Engineer: Which surface does this nanobody cover on its target, the Thoeris protein ThsB TIR-like domain-containing protein from unclassified Candidatus Margulisiibacteriota?

Target: MKNKTLYCSYYYKHRSEYDNITKIYAGTGSLSIQNKDFCEDNPRKLLTQMQLEIQNYMNPADTLVMLIEDDTHNKGLAQFMINYAAQKDKEVVAIFLPGKALCKIPPALIDLNFKRYKKLSLIKYDDESIIDSLNGIYSWDD

Starting nanobody: QVQLQESGGGLVQAGGSLRLSCAASGSIISNDLVGWYRQAPGKQREFVAISFDENIQYAGSVKGRFTISRDNAKNTVYLQMNSLEPEDTAVYYCNVLRRKNNYWGQGTQVTVSA

Modelled complex:
């Protein structure tokens, strides 16, 4: 198993889903996870300050894990994280949260998919899909 | 390698209907993210519809007019397009993503005349 450092992007109201990912990640033998809840409407921080903090936390990470919910497609910080991860050749794993059947896909993910970014995974929130994506297991008529 | 082949495009008058099909050379499963994207000349590309398991999403511009469906037994994804408008004119691409295996068709032209 490879050691990976994950940067997990989620809104604090989804901390139970984040906690489950940390349990799954620990069970795969990976040793480190970093996360930061960044919200564009934080009245105490400038957007540029938040972008710099995100870069500092993401730089050592191998993988961006982003939990997708109803409002994610409207958030400039979400688009910034996705684009920055791809610019730095990091894995991007977007996980659609339970009950988000009509959730819009963030535009930056659509762009990466159309450009055929090789380290992109869009999955539903379930334990098997999360395990497979974190371990890099791929199967398609092999 | 999985290959995707779109069909069903063509010329249609505004208000008309078309059904696009995307045949896959390999099995499509419920956890595959399947979708349709389009790109008009000189415009940004956009998704049209996606489906994964029970989750179905449409672009706002096509919601209520377009329906994505799939038949996993036939390894085929469909896009039913009703009430077509000239603004729907584009090359339509089929896409299947299974984790990091991202497959695209070559595209099919849809032209909607006024």
């Amino acid at each position: 198993m490879k050691n990976k450092t994950l940067y997990c992007s989620y809104y604090y109201k989804h901390r139970s889903e984040y906690d489950n990912i940390t349990k799954i990640y620990a069970g795969t033998g990976s040793l480190s996870i970093q996360n930061k809840d960044f919200c564009e409407d934080n009245p105490r921080k400038l957007l540029t300050q938040m972008q710099l903090e995100i870069q500092n936390y993401m730089n050592p990470a191998d993988t961006l894990v982003m939990l997708i919910e109803d409002d994610t497609h409207n958030k400039g910080l979400a688009q910034f994280m996705i684009n920055y991860a791809a610019q730095k050749d990091k894995e991007v794993v977007a996980i659609f949260l339970p009950g988000k059947a009509l959730c819009k896909i963030p535009p930056a993910l659509i762009d990466l998919n159309f450009k055929r970014y090789k380290k992109l995974s869009l999955i539903k929130y379930d334990d098997e899909s999360i395990i497979d994506s974190l371990n890099g297991i791929y199967s398609w008529d092999d | 390698q999985v290959q995707l082949q779109e069909s069903g495009g063509g010329l249609v008058q505004a208000g008309g209907s078309l059904r696009l099909s995307c045949a896959a050379s390999g099995s499509i499963i419920s956890n595959d993210l399947v979708g349709w994207y389009r790109q008009a000349p000189g415009k940004q590309r956009e998704f049209v519809a996606i489906s994964f398991d029970e989750n179905i999403q449409y672009a706002g511009s096509v919601k209520g007019r377009f329906t994505i469906s799939r038949d996993n037994a036939k390894n085929t994804v469909y896009l039913q397009m009703n009430s077509l408008e000239p603004e729907d004119t584009a090359v339509y691409y089929c896409n299947v993503l299974r984790r990091k295996n991202n497959y695209w068709g070559q595209g099919t032209q849809v032209t909607v005349s006024a």

Analyst: It covers a strand around target Leu122, the helix bearing Asn113, nearby loops and the tail around Trp140. Numbering is sequential along each chain, not by an antibody scheme. All structures and binding outcomes here are computed, with no measurements behind them.

Engineer: What does D32Y do in CDR1?

Analyst: It is predicted to weaken binding. Binder Asp32 only grazes target Trp140, and with tyrosine there is no reliable pose, so the contacts offer no explanation.

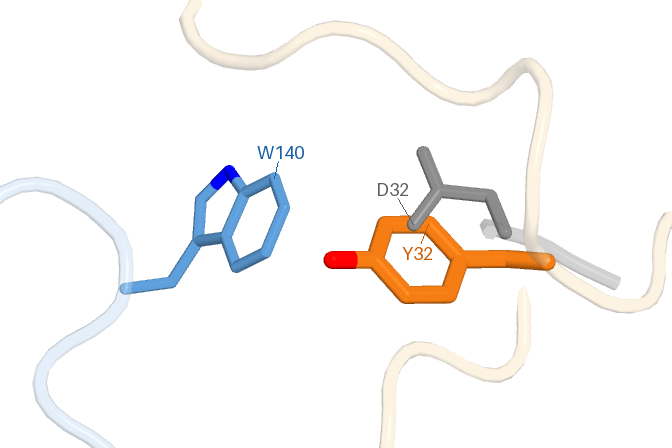
D32Y near target Trp140, with the old side chain gray, the new one orange and target residues blue. Dashes in these pictures mark polar contacts in a single prediction; the description keeps to bonds found in a majority of the models.

Engineer: And N95E+R98L+K100Q in CDR3?

Analyst: The modelled interaction gets much weaker. In the incumbent, our best design so far, Asn95 hydrogen-bonds to target Asn113, Arg98 rests on target Trp140, and Lys100 forms a salt bridge with target Glu91. All are replaced together and the pose becomes uncertain, so none can be singled out.

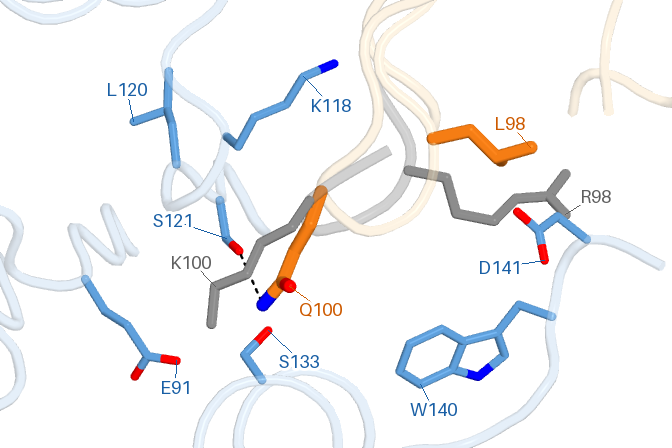
K100Q and R98L with target Glu91, Leu120 and Trp140.

Engineer: What about G26T+I50E, in CDR1 and CDR2?

Analyst: That pair is predicted to bind worse, with no dependable placement. Binder Gly26 has no steady contact, but Ile50 lies against target Ile105. A charge beside that hydrophobic residue may be costly, though G26T could contribute.

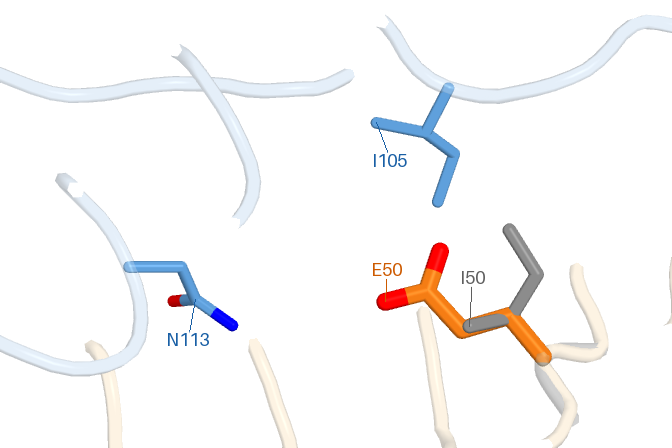
I50E laid onto the earlier design's pose, with target Ile105 and Asn113.

Engineer: How does N31G+K100I fare?

Analyst: It is predicted to diminish binding. Glycine lacks the side chain of binder Asn31, which hydrogen-bonds to target Lys124, and isoleucine cannot form a salt bridge with target Glu91. Either loss might matter, but the variant's pose is uncertain.

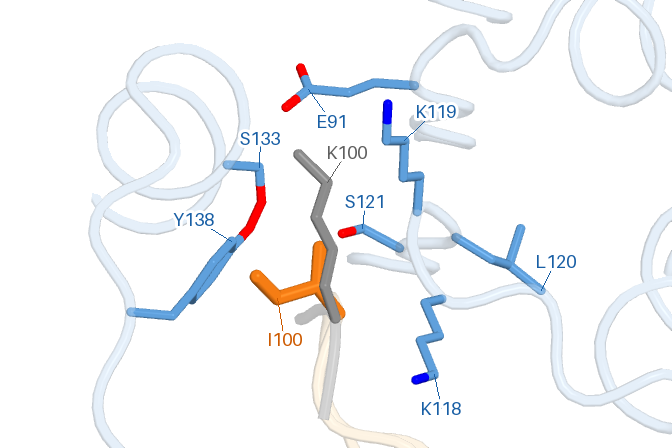
K100I with target Glu91, Lys119 and Tyr138.

Engineer: What happens with L97V+R98L in CDR3?

Analyst: Predicted binding weakens sharply, again without a trustworthy pose. Binder Leu97 only brushes target Asn113, Leu120 and Leu122. R98L recurs in a large drop, hinting that arginine matters against target Trp140, though neither step isolates it.

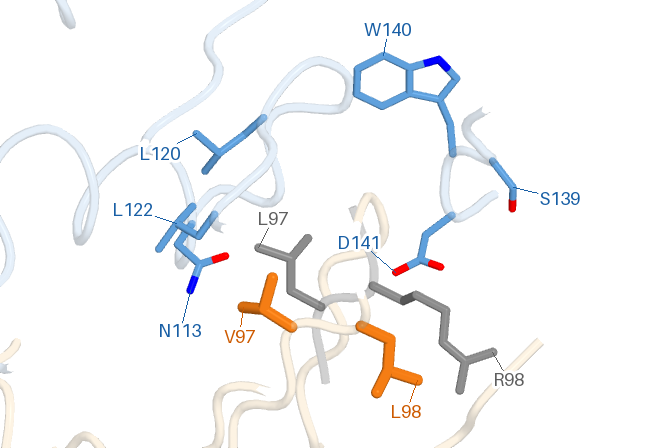
L97V and R98L with target Leu120, Leu122 and Trp140.

Engineer: And L97E+N101K in the same loop?

Analyst: It is predicted to bind far worse. The original side chains touch lightly, Leu97 near the target's leucines and Asn101 near its Tyr138 and Trp140. Charges may suit these surroundings poorly, but no reliable pose confirms that.

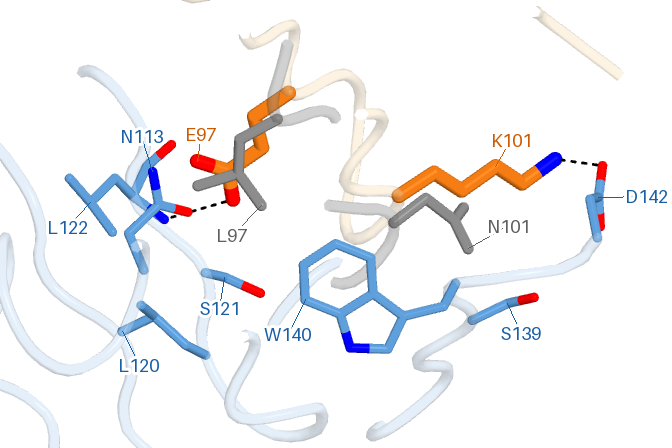
L97E and N101K with target Leu120, Leu122 and Trp140.

Engineer: What comes of R99V+Y103R, also in CDR3?

Analyst: Predicted binding is essentially unchanged, so the incumbent stays. Binder Val99 keeps arginine's contact with target Tyr138 but drops Asp132, while binder Arg103 replaces tyrosine against target Trp140. Both positions seem tolerant, unless the effects cancel.

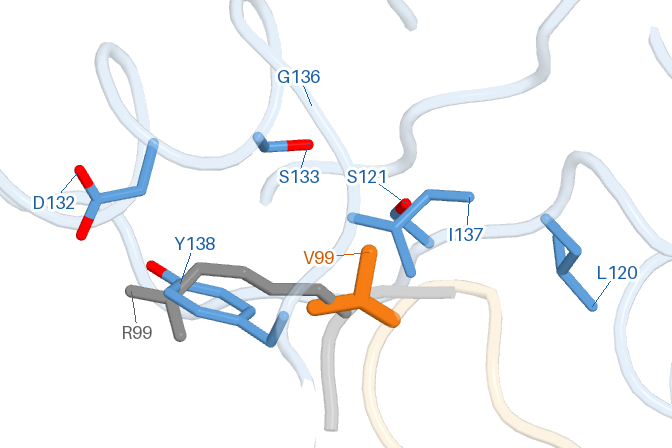
R99V with target Asp132, Ser133 and Tyr138.

Engineer: And R99N alone?

Analyst: It is predicted to strengthen binding and becomes the incumbent. Binder Asn99 still meets target Tyr138 but leaves Asp132. Elsewhere, binder Asp53 loses its salt bridge to target Lys124, and binder Arg45 nears the like charge of target Arg116. These contacts do not explain the gain.

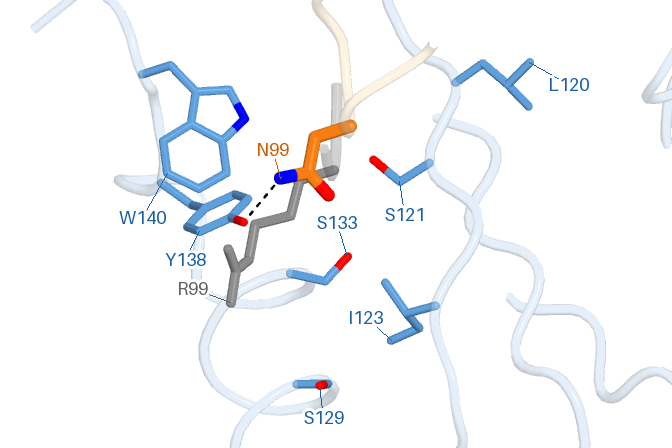
R99N with target Ser121, Ser133 and Tyr138.

Engineer: What does F52L do in CDR2?

Analyst: The modelled interaction holds about level, and binder Phe52 stays. Leucine keeps target Phe96 and Ile123 but loses Leu122, while binder Asp53 regains its salt bridge to target Lys124, perhaps offsetting the reduced packing.

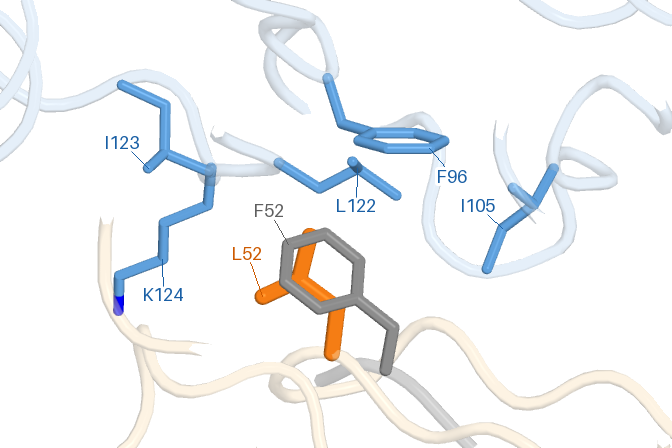
F52L with target Phe96, Leu122 and Ile123.

Engineer: How about I29R+N101M, in CDR1 and CDR3?

Analyst: The pair is predicted to boost binding and is carried forward. Binder Arg29 just skims the target's tail, but Met101 settles against target Tyr138, Ser139 and Trp140, where asparagine made little contact. Binder Ser27 and Arg98 also gain hydrogen bonds to target Trp140. Flexible, hydrophobic methionine plausibly suits those rings, though its effect is not isolated.

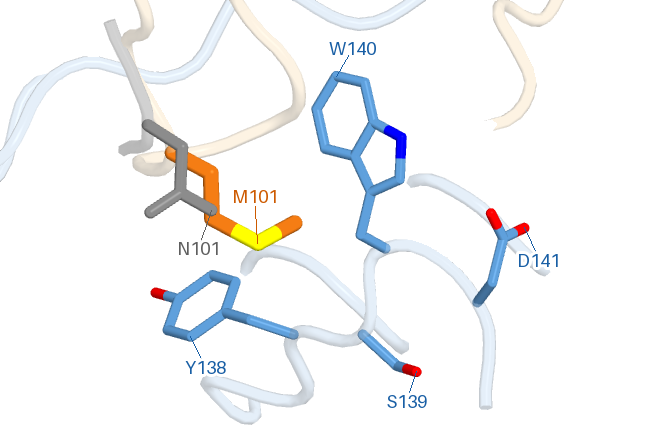
N101M with target Tyr138, Ser139 and Trp140.

Engineer: What follows from L33F+K100F+N102S?

Analyst: The modelled interaction gets stronger, making this the incumbent. In CDR1, Phe33 extends leucine's contact with target Leu122 to Phe96, Ile105 and Ile123. In CDR3, Phe100 gives up the salt bridge but spreads across target Val93, Leu120, Ser121 and Ser133, besides lysine's old neighbors. Binder Ser102 keeps a hydrogen bond to target Asn113. Broader aromatic packing probably helps, but no single mutation can take the credit.

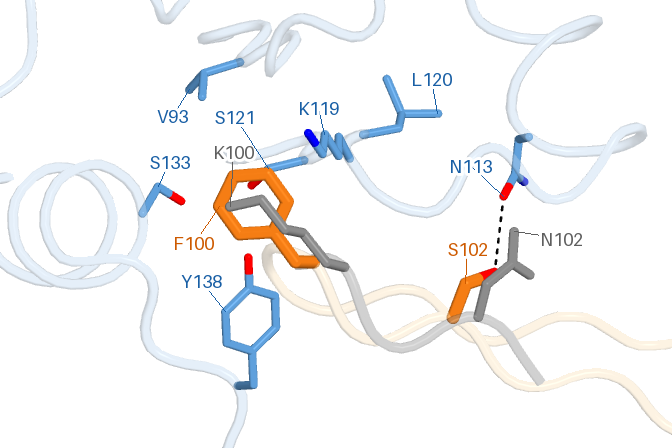
K100F and N102S with target Val93, Asn113, Leu120 and Tyr138.

Engineer: What about R29N+F33L+F100I?

Analyst: It is predicted to weaken binding greatly. Binder Asn29 loses arginine's faint contact, Leu33 retains only target Ile105, and Ile100 reaches only target Lys118 and Tyr138. The smaller side chains appear to underfill the sites that the rings cover.

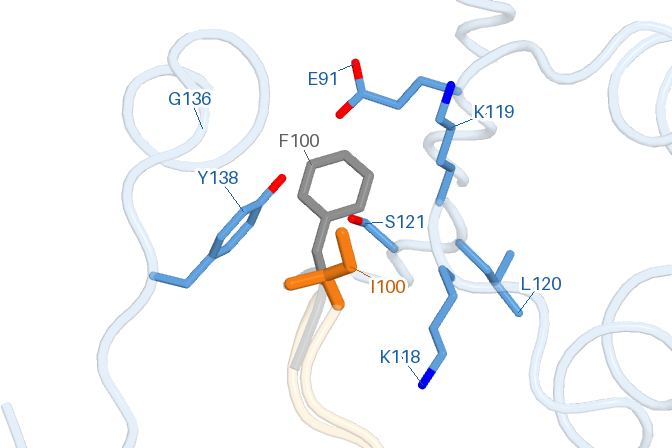
F100I with target Lys118, Leu120 and Tyr138.

Engineer: And V96I+F100L in CDR3?

Analyst: That is predicted to bind much worse. Binder Ile96 meets target Trp140 as valine does, but Leu100 loses the ring's contacts with target Glu91, Val93 and Ser133. The shorter reach is the likelier cause, although V96I may contribute.

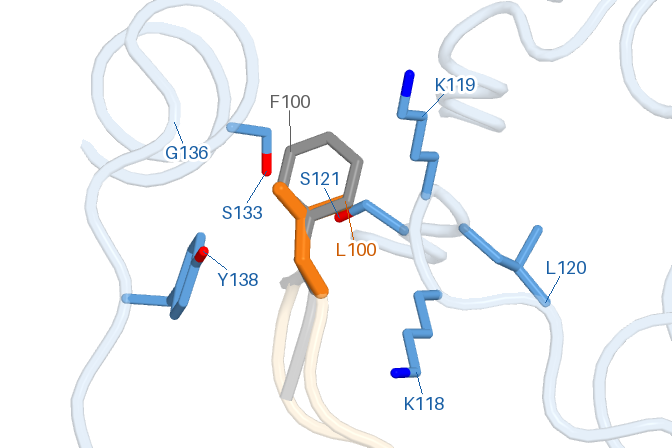
F100L with target Lys119, Leu120, Ser121 and Tyr138.

Engineer: Where does F52L+E54W+L97F lead?

Analyst: The modelled interaction gets far weaker. In CDR2, Leu52 trades target Phe96 for Lys124, and Trp54 finds target Lys100 and Ala101, where glutamate has no steady partner. Binder Phe97 adds target Asn113, Leu120 and Ser121 to Leu122. Since F52L is neutral in an earlier design, the new bulk may be responsible, but the added contacts do not explain the drop.

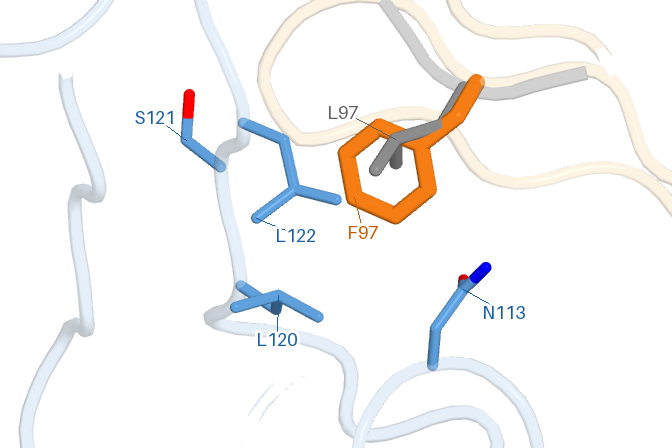
L97F with target Asn113, Leu120, Ser121 and Leu122.

Engineer: What does R98K do by itself?

Analyst: It is predicted to diminish binding steeply. Binder Lys98 keeps the charge and still lies against target Trp140, but loses the hydrogen bond to its backbone. Arginine's flat, hydrogen-bonding guanidinium group seems important, which also fits both steps containing R98L.

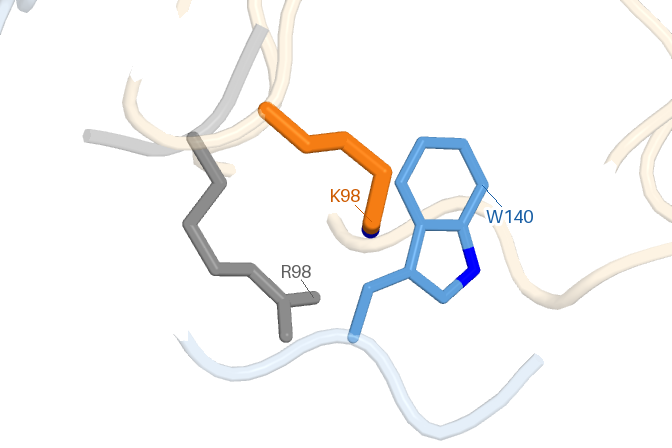
R98K beside target Trp140.

Engineer: And S27T+F100L?

Analyst: Predicted binding gets much weaker. Binder Thr27 loses serine's backbone hydrogen bond to target Trp140, and Leu100 again misses target Glu91, Val93 and Ser133. Either could hurt, though the repeated drop with F100L suggests that the ring matters.

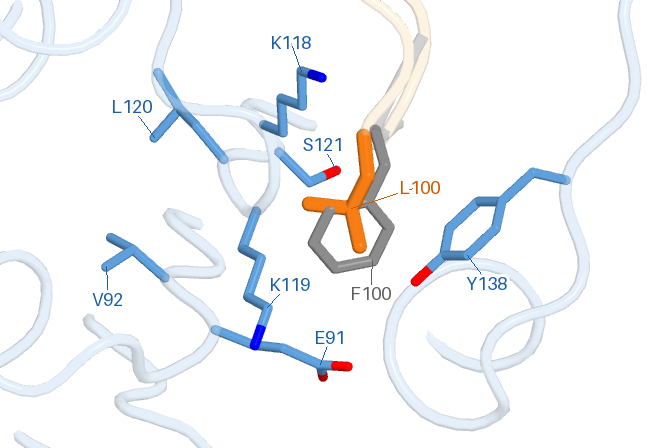
F100L with target Glu91, Lys119, Leu120 and Tyr138.

Engineer: How does R29T+F52W turn out?

Analyst: It is predicted to bind better and becomes the incumbent. Binder Thr29 gives up a marginal contact, while Trp52 keeps target Phe96 and adds Cys103, Lys104 and Ile105. Binder Asn55 gains a hydrogen bond to the backbone of target Lys100, and binder Asn99 gains one to target Ser121. The broad indole plausibly covers this loop better, though both mutations arrive together.

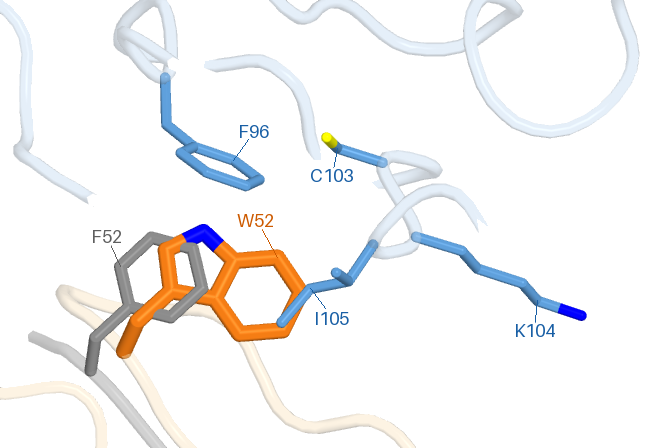
F52W with target Phe96, Cys103, Lys104 and Ile105.

Engineer: What about S30N+W52N+N99G, across the three CDRs?

Analyst: It is predicted to weaken binding. Binder Asn30 still hydrogen-bonds to target Lys124, now through backbone, but Asn52 exchanges tryptophan's whole patch for Lys124. Binder Gly99 loses hydrogen bonds to target Ser121, Ser133 and the Leu122 backbone. Lost packing and lost polar pairing may both contribute.

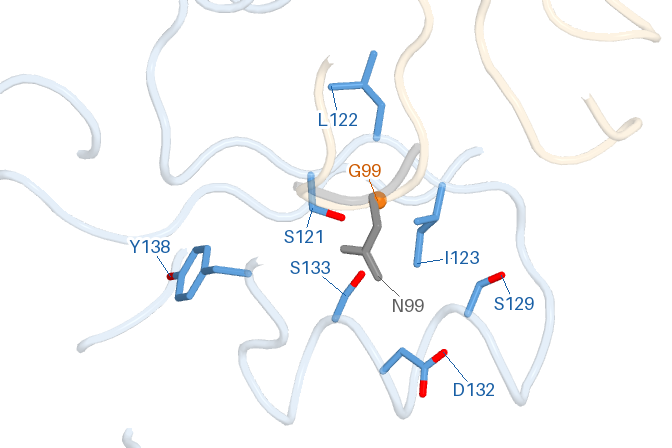
N99G with target Ser121, Leu122 and Ser133.

Engineer: Which design is best overall?

Analyst: The one carrying I29T+L33F+F52W+R99N+K100F+N101M+N102S. It is predicted to bind far better than the start, with a confidently modelled interface.

Final nanobody: QVQLQESGGGLVQAGGSLRLSCAASGSITSNDFVGWYRQAPGKQREFVAISWDENIQYAGSVKGRFTISRDNAKNTVYLQMNSLEPEDTAVYYCNVLRNFMSYWGQGTQVTVSA

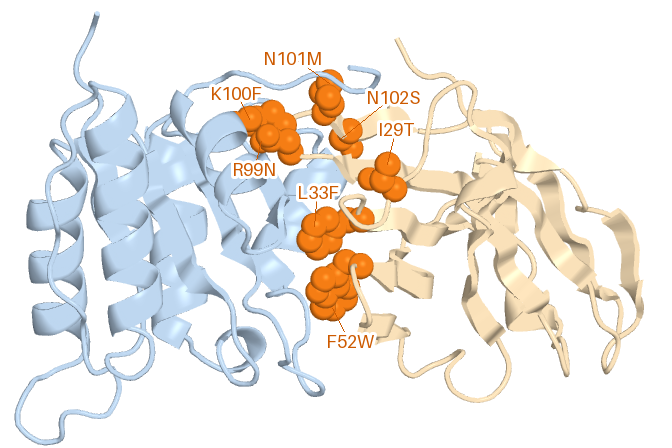
The final complex, with the target pale blue, the binder pale orange and side chains that differ from the start as orange spheres.

Engineer: So what does this target want from a binder?

Analyst: The predictions favor aromatic side chains at particular sites: binder Phe33 and Trp52 around target Phe96, and binder Phe100 between target Leu120 and Tyr138, with Met101 alongside. They also favor precise polar partners, notably binder Arg98 at target Trp140 and Asn99 by target Ser121 and Ser133, both supported by single mutations. Hydrogen bonds from binder Ser27 to target Trp140, binder Ser30 and Asn31 to target Lys124, and binder Asn95 and Ser102 to target Asn113 complete the arrangement.

They disfavor replacing binder Arg98, even with lysine. On the less certain evidence of combined mutations, they also argue against shrinking the rings at 33 and 100, putting a small polar residue at 52, placing a charge at 50 or changing Leu97. Extra bulk and extra contacts alone do not ensure stronger predicted binding.